Researcher: The target is the tail protein of an uncultured Caudovirales phage: MSAATFHVDLRAAFRTRLATLAGLPAIAYEGKVADPKVGTPWISESMRPISSTVMATGLGGTISHVTMATLTLHYPSGAGTLTLETMAGLLMEHFRPGTVLAYESAGAVVTKVERTGLIQEPDWINGTVIVTLIGHTVN

The starting minibinder is: SKEEYERRVLNMLEEMIKQLIAQYKKEDPEVDNNYLAAAVMSLIPMVFMKYKIKSKKAAREIGKRAIKIDPNLKDYIENFVEQYVPMLN

The two are predicted to dock like this:
Amino acid sequence: MSAATFHVDLRAAFRTRLATLAGLPAIAYEGKVADPKVGTPWISESMRPISSTVMATGLGGTISHVTMATLTLHYPSGAGTLTLETMAGLLMEHFRPGTVLAYESAGAVVTKVERTGLIQEPDWINGTVIVTLIGHTVN
Amino acid sequence: SKEEYERRVLNMLEEMIKQLIAQYKKEDPEVDNNYLAAAVMSLIPMVFMKYKIKSKKAAREIGKRAIKIDPNLKDYIENFVEQYVPMLN
């Protein structure tokens, strides 16, 4: 498995896992134009490679890849925080440490899930769930 | 044979797991078991998909071997096997 296909397939693996959780607001995927309507909750999704480290394992070596995926929840201002915090909790449980992600050439496991504090904007209250992933490729 | 091929892949993967654990502990002797287990467990689907191993028995077997290599990872590896076995076939 090469690094060239790993990142494409890791993104697919993350989205595949995400799709198994019912009841999500509409998701604006990274790189797509978002058209949110004030008053309607939505989620923005992004994925960021953090590091790729050569491991000195036998059989030609292995590369360790750490990746962060973020899900930012955007909920209407003025209705309190309960619905946002409930959704954040469901996402954190869905991606709890030890969760397995797999798609085609990418296998990965969640190492950490964490949540930011809330940010108040005029029309939105926002919070972010951060999912840290580790996967390996063979050189 | 198919059984012989699968056995060779599992032997290779077992050796990869041993070396990966040793390397992580060499670089950080205080590495958290949850992080170490996640790294080990991410190897298993990668190798299974690369070498087209779909056997639930093979997944259970490599889990047993990984636990024998580092018994401190037992609970993490058992949870991984419970998640991964249904993904096969």

All structures and effects on binding here come from prediction, not from laboratory measurement.

Binder Lys50, in helix 2, grazes target Met1 and Val138. Is K50E expected to enhance or reduce affinity?

Modeller: Neither, so the starting design remains the running best. The glutamate only brushes target Ser2. Reversing the charge probably matters little at such a marginal contact.

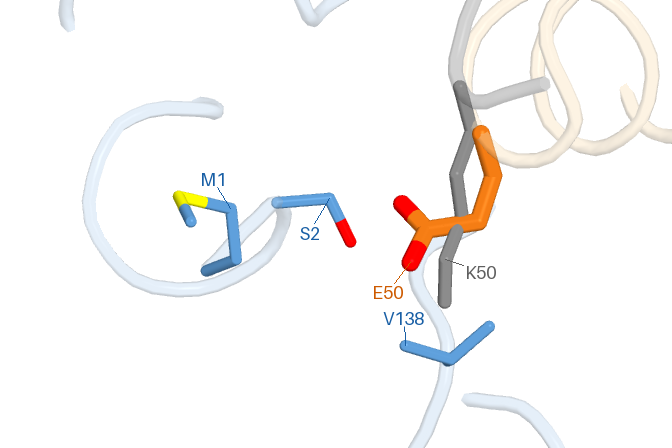
K50E beside target Met1, Ser2 and Val138, with the old side chain gray, the new one orange and the target blue. Throughout, dashed lines are the polar contacts of just the one model drawn; the text follows the consensus of the predictions, so the two can differ.

Researcher: Binder Gln83, in helix 4, hydrogen-bonds to the backbone of target Gly98 and Val100 and rests against Thr99 and Val100. Is the Q83N mutant predicted to bind less well?

Modeller: Yes, less well, and no reliable bound arrangement emerges. Asparagine is one carbon shorter, and this design may depend on the longer reach.

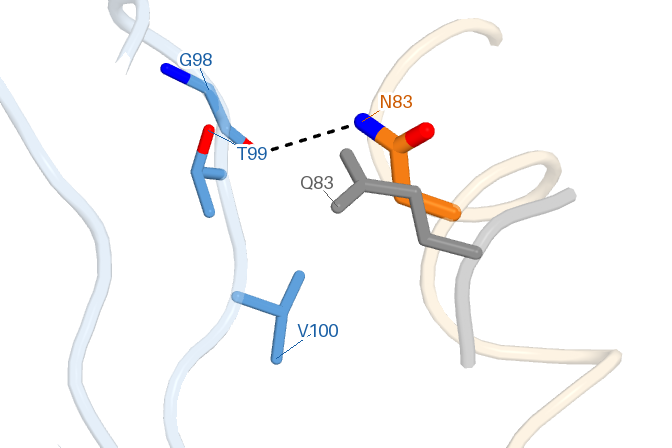
Q83N with target Gly98, Thr99 and Val100.

Researcher: Binder Gln19, in helix 1, hydrogen-bonds to the backbone of target Gly58. Does Q19E retain less predicted affinity?

Modeller: No, about the same. The similarly shaped glutamate keeps that bond, plausibly because its oxygens can also accept one from a backbone NH.

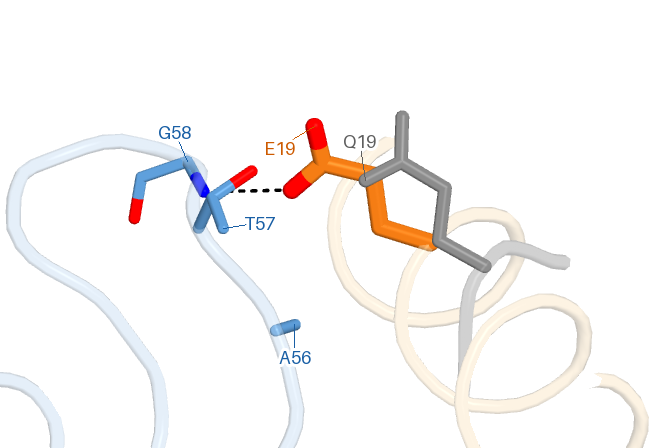
Q19E with target Ala56, Thr57 and Gly58.

Researcher: In helix 2, binder Ala38 touches target Val109 and Thr111, Ala39 grazes Ile134 and His136, and Met46 meets Met1, His136 and Val138. Binder Phe80 lies on target Val100. Would A38K, A39E, M46F and F80H together make binding worse or better?

Modeller: Far worse, by prediction, with no dependable placement on the target. Large charged residues may not fit where the alanines sit, though no single swap can be blamed.

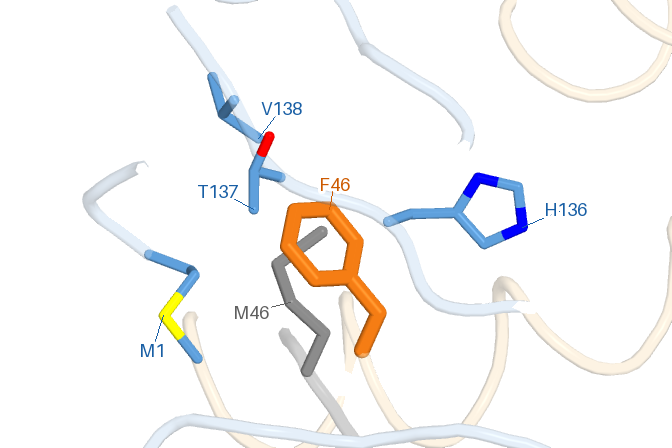
M46F with target Met1, His136, Thr137 and Val138.

Researcher: Binder Leu20 touches target Met55 and His136, and binder Leu43 also meets His136. Binder Met49 covers target Ala102, Glu104 and Ala106, while binder Tyr84 brushes Val100. What is expected of L20I, L43K, M49I and Y84L combined?

Modeller: Sharply reduced affinity is expected, and the complex becomes uncertain. A charge at position 43 could disrupt nonpolar packing, but the swaps can't be separated.

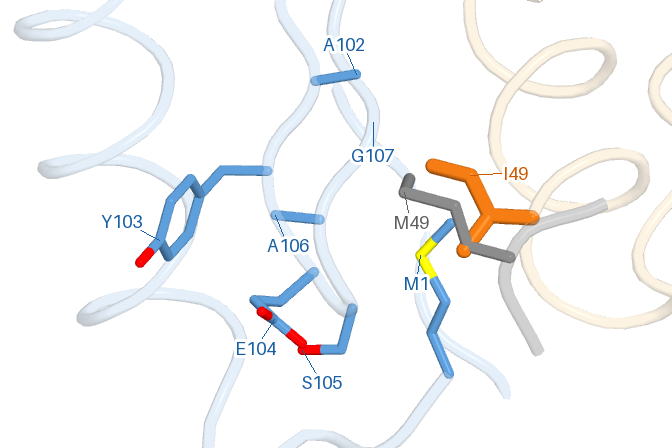
M49I with target Met1 and the stretch from Ala102 to Gly107.

Researcher: Binder Tyr24 lies against target Met55 and hydrogen-bonds to Ser64 and His136. Does Y24W bind less well when joined by Q19K, L20M and A38E, at the positions facing target Gly58, Met55 and Val109?

Modeller: Yes, much less well in the prediction, again without a trustworthy bound structure. Losing the tyrosine hydroxyl or pushing a charge against target Val109 might each contribute.

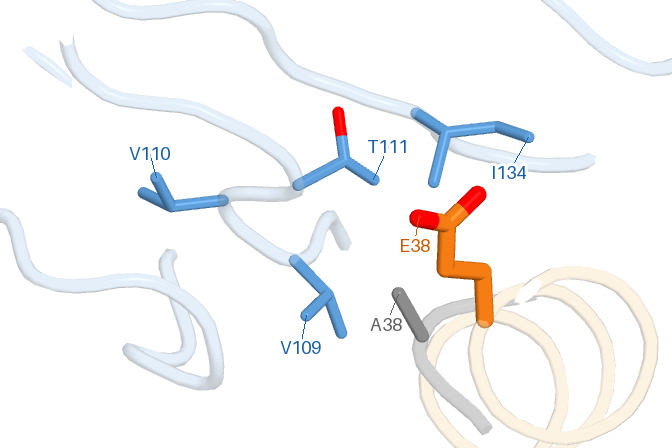
A38E with target Val109, Val110, Thr111 and Ile134.

Researcher: Binder Ser1, at the chain's tip, has no lasting target contact. Does S1G retain less affinity?

Modeller: No, it is predicted to hold more, and becomes the running best. Glycine makes no steady contact either. Binder Gln23 gains a hydrogen bond to the backbone of target Ala56, and binder Leu20 leaves His136, but the contacts don't really explain the gain.

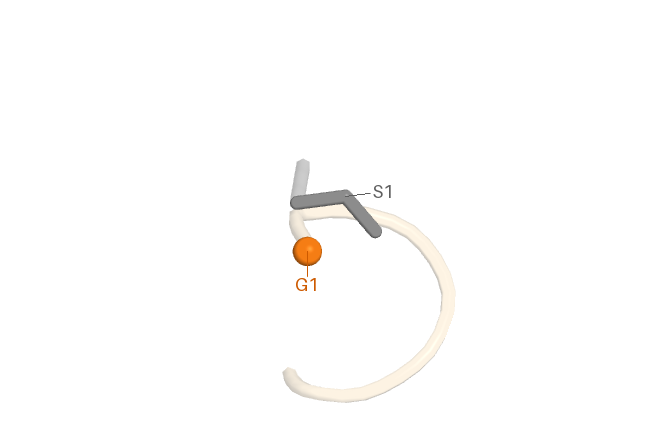
S1G, with no target residue near enough to be drawn.

Researcher: Binder Pro45, within helix 2, touches target Gly107. Would P45M make binding worse or better?

Modeller: Far better, as modelled, so it is carried forward. Methionine contacts target Val100, Gly107 and Ala108, and binder Ser42 now meets Gly135. Proline lacks the backbone NH a helix needs, so replacing it with a nonpolar residue may let this helix settle against the target.

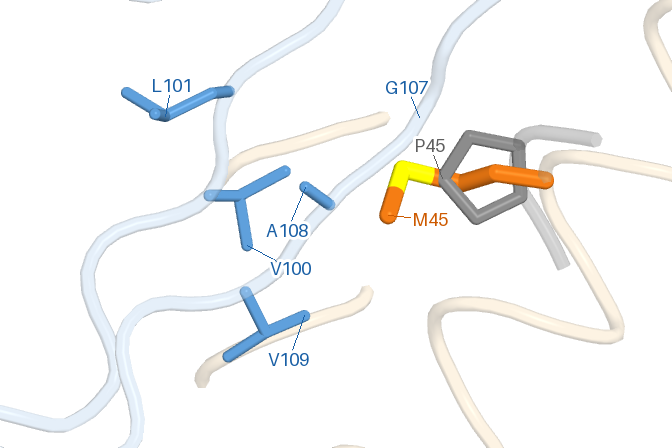
P45M with target Val100, Leu101, Gly107, Ala108 and Val109.

Researcher: Binder Gln19 now contacts target Thr57 and Gly58, and binder Leu20 contacts Met55 and Thr57. Binder Met46 spans target Met1, Thr62 and His136 to Val138, and binder Met87 touches Val100. Should Q19S, L20Y, M46F and M87I together enhance or reduce affinity?

Modeller: They are expected to reduce it. The phenylalanine keeps the same partners and the tyrosine hydrogen-bonds to target His136. However, the serine loses contact, the isoleucine only skims the target, and binder Tyr24 loses its bond to target Ser64. Those losses may outweigh the new bond.

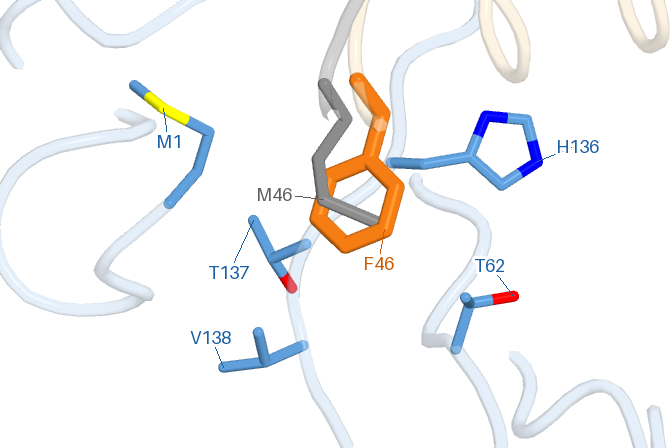
M46F with target Met1, Thr62, His136, Thr137 and Val138.

Researcher: Binder Tyr51, in helix 2, leans on target Leu59. Does Y51F bind less well than the running best?

Modeller: No, just as well by prediction, so Tyr51 stays. The ring still meets target Leu59, suggesting the hydroxyl adds little.

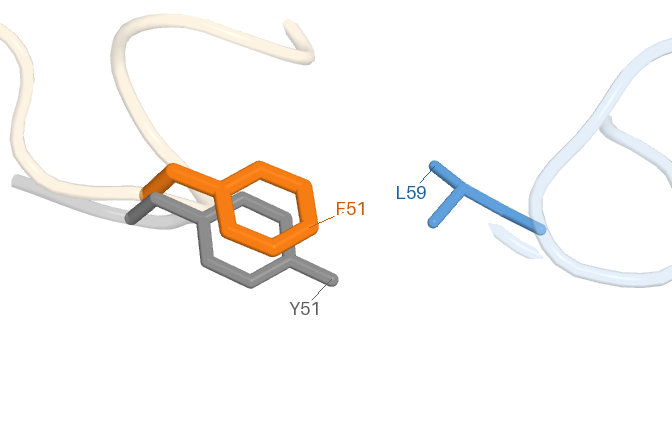
Y51F with target Leu59.

Researcher: Binder Met45 covers target Val100, Gly107 and Ala108, and binder Met49 touches Met1, Ala102 and Glu104 to Gly107. Binder Asp28 and Ile67 make no steady contact. Does a mutant with D28N, M45I, M49K and I67V retain less affinity?

Modeller: Yes, it is computed to retain less. The isoleucine touches only target Gly107. The lysine hydrogen-bonds to the backbone of target Glu104 but gives up Ala102 and Gly107. Thinner nonpolar coverage could be responsible, though the two swaps away from the interface might also matter.

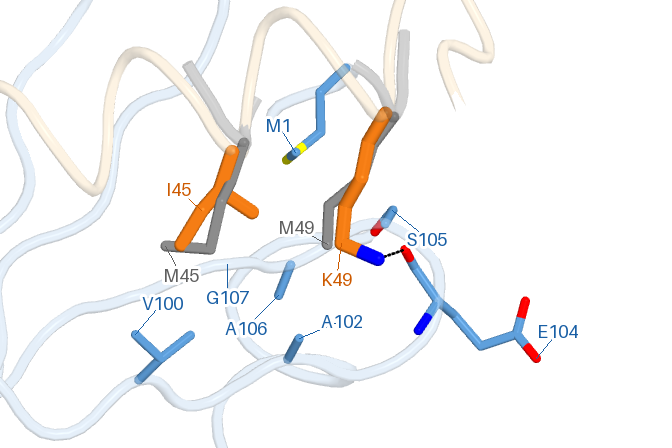
M49K and M45I with target Met1, Val100, Ala102 and Glu104 to Gly107.

Researcher: Binder Asn34 grazes target Thr111, and binder Phe80 touches Gly98, Val100 and Val109. Binder Asn33 and Ala59 have no steady partners. Would N33S, N34L, A59L and F80M make binding worse or better?

Modeller: Better, the prediction says, and all four enter the running best. Binder Leu34 sits against target Pro97 and Thr111, binder Met80 keeps Val100 and Val109, and binder Tyr84 settles onto Val100. The other two swaps stay out of contact. Added nonpolar packing may help, but the credit belongs to the set.

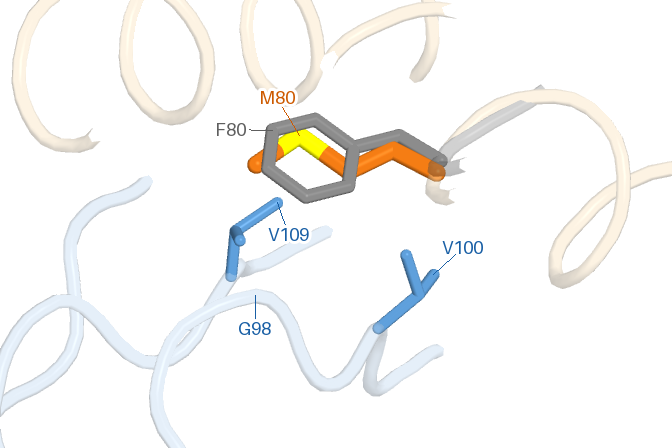
F80M with target Gly98, Val100 and Val109.

Researcher: Binder Lys50 now lies along target Leu59 and Val138. Is K50R expected to enhance or reduce affinity?

Modeller: Neither, and lysine stays. Arginine keeps only target Val138. Given the glutamate result too, this position seems tolerant of long charged side chains.

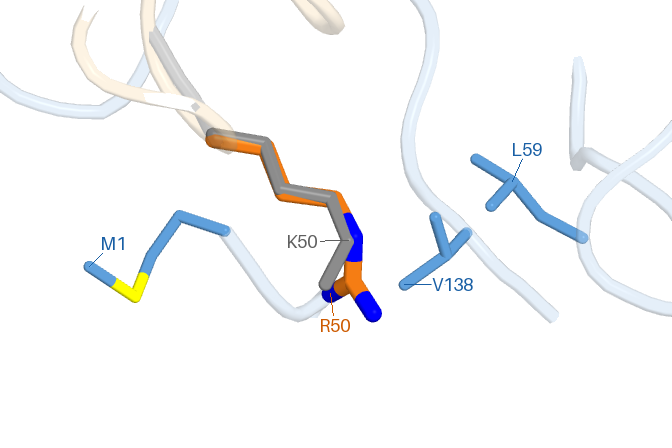
K50R with target Met1, Leu59 and Val138.

Researcher: Binder Met45 currently touches target Val100, Ala102 and Gly107. Does M45I alone bind less well?

Modeller: No, it is modelled to bind about as well, and methionine is kept. Isoleucine reaches only target Gly107, as proline did. That suggests the earlier large gain came more from removing proline than from methionine's extra contacts.

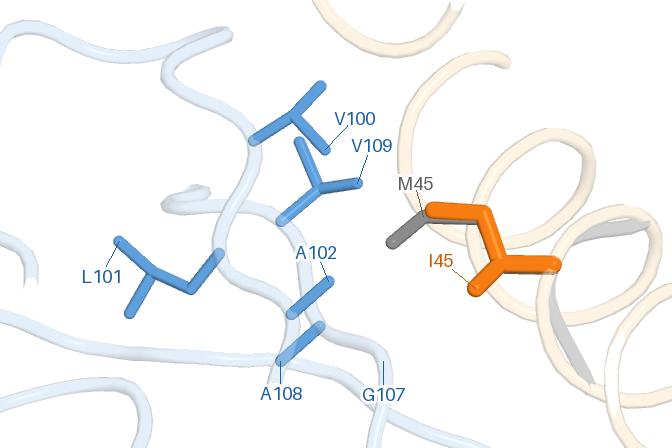
M45I with target Val100, Leu101, Ala102, Gly107, Ala108 and Val109.

Researcher: Binder Gln19 still touches target Thr57 and bonds to the Gly58 backbone. Does Q19M retain less affinity?

Modeller: No, predicted affinity is much the same. Methionine rests on both residues without the hydrogen bond, so a long side chain may be enough here. Glutamine stays.

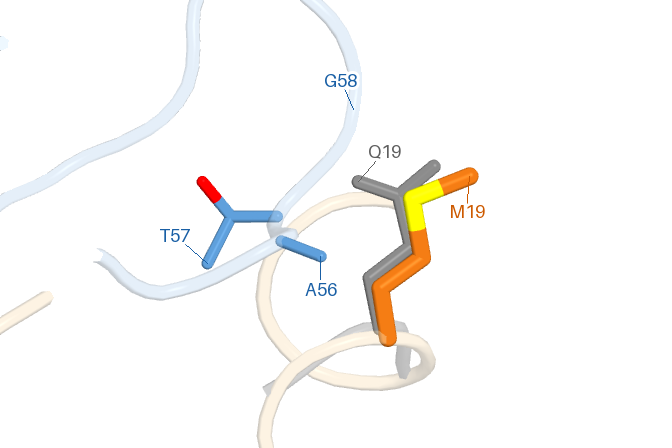
Q19M with target Ala56, Thr57 and Gly58.

Researcher: Would Y51M, replacing the binder ring that leans on target Leu59, make binding worse or better?

Modeller: Neither, as computed. Methionine has no steady target contact, so the ring's packing appears dispensable.

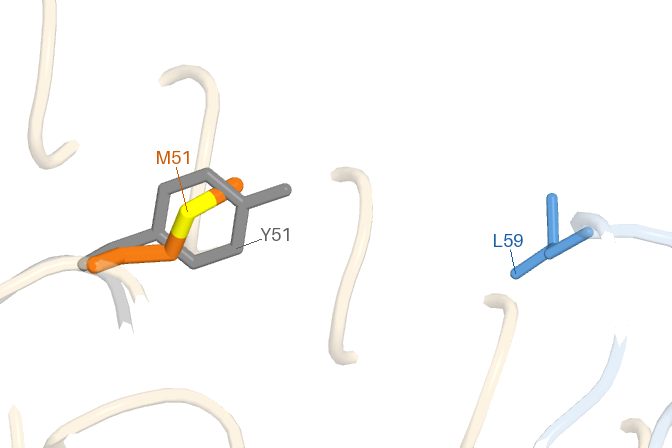
Y51M with target Leu59.

Researcher: Binder Gln83 still bonds to the backbone of target Gly98 and Val100 and touches Thr99. What is expected of Q83N in the current running best?

Modeller: This time affinity is expected to hold, and the running best is unchanged. Asparagine keeps the bond to target Gly98 and packs against Val100, but loses the second bond. The improved design may absorb a loss that the starting one could not.

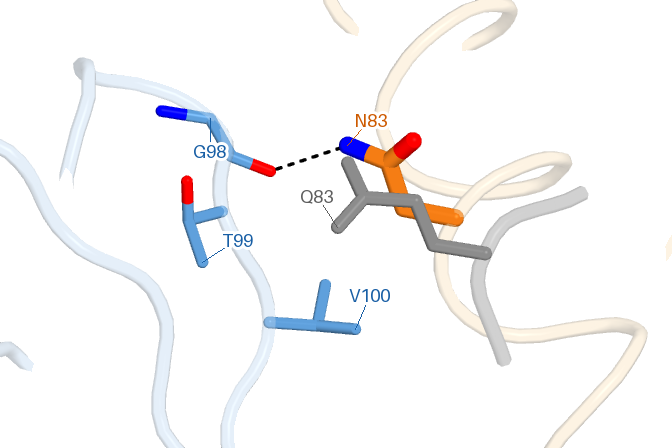
Q83N with target Gly98, Thr99 and Val100.

Researcher: Binder Ser42 touches target Gly135 and hydrogen-bonds to His136. Binder Leu34 meets target Pro97 and Thr111, binder Lys50 meets Leu59 and Val138, and binder Met80 meets Val100 and Val109. Does a mutant with L34S, S42I, K50V and M80H bind less well?

Modeller: Yes, it is predicted to bind far less well, with no credible docked structure. Isoleucine cannot make serine's hydrogen bond and may crowd the site, while two nonpolar contacts turn polar. Any of these could contribute.

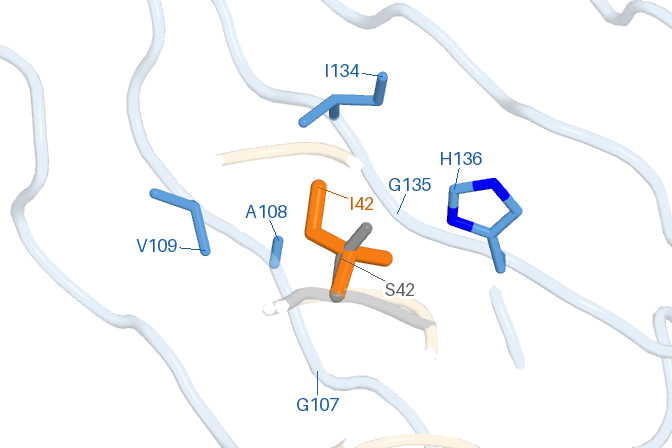
S42I, laid onto the earlier design's pose, with target Gly107 to Val109 and Ile134 to His136.

Researcher: Which design is best overall?

Modeller: The one carrying S1G, N33S, N34L, P45M, A59L and F80M, which has a confidently modelled interface and is predicted to bind far better than the start: GKEEYERRVLNMLEEMIKQLIAQYKKEDPEVDSLYLAAAVMSLIMMVFMKYKIKSKKALREIGKRAIKIDPNLKDYIENMVEQYVPMLN

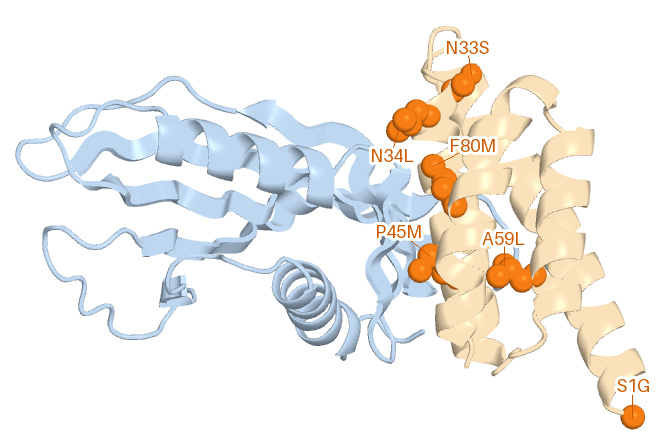
The final complex, with the target pale blue, the binder pale orange and side chains that differ from the start as orange spheres.

Researcher: What does this target want from a binder?

Modeller: The predictions favor a largely nonpolar helix 2 lying across the target's strands, with methionine or isoleucine at binder position 45 instead of proline. Binder Leu34, Tyr35, Met41, Leu43, Met46 and Met49 supply further packing, while Met80, Tyr84 and Met87 gather around target Val100 and Leu20 covers Met55.

The favored design also hydrogen-bonds through binder Tyr24 to target Ser64, through Ser42 to His136, and through Gln23 and Gln83 to the target backbone. Binder positions 19, 50 and 51 tolerate the single swaps tried.

The predictions favor keeping binder positions 38, 39 and 42 small, and avoiding charges at 38, 39, 43 and 49 or histidine at 80, though those warnings all rest on combined swaps.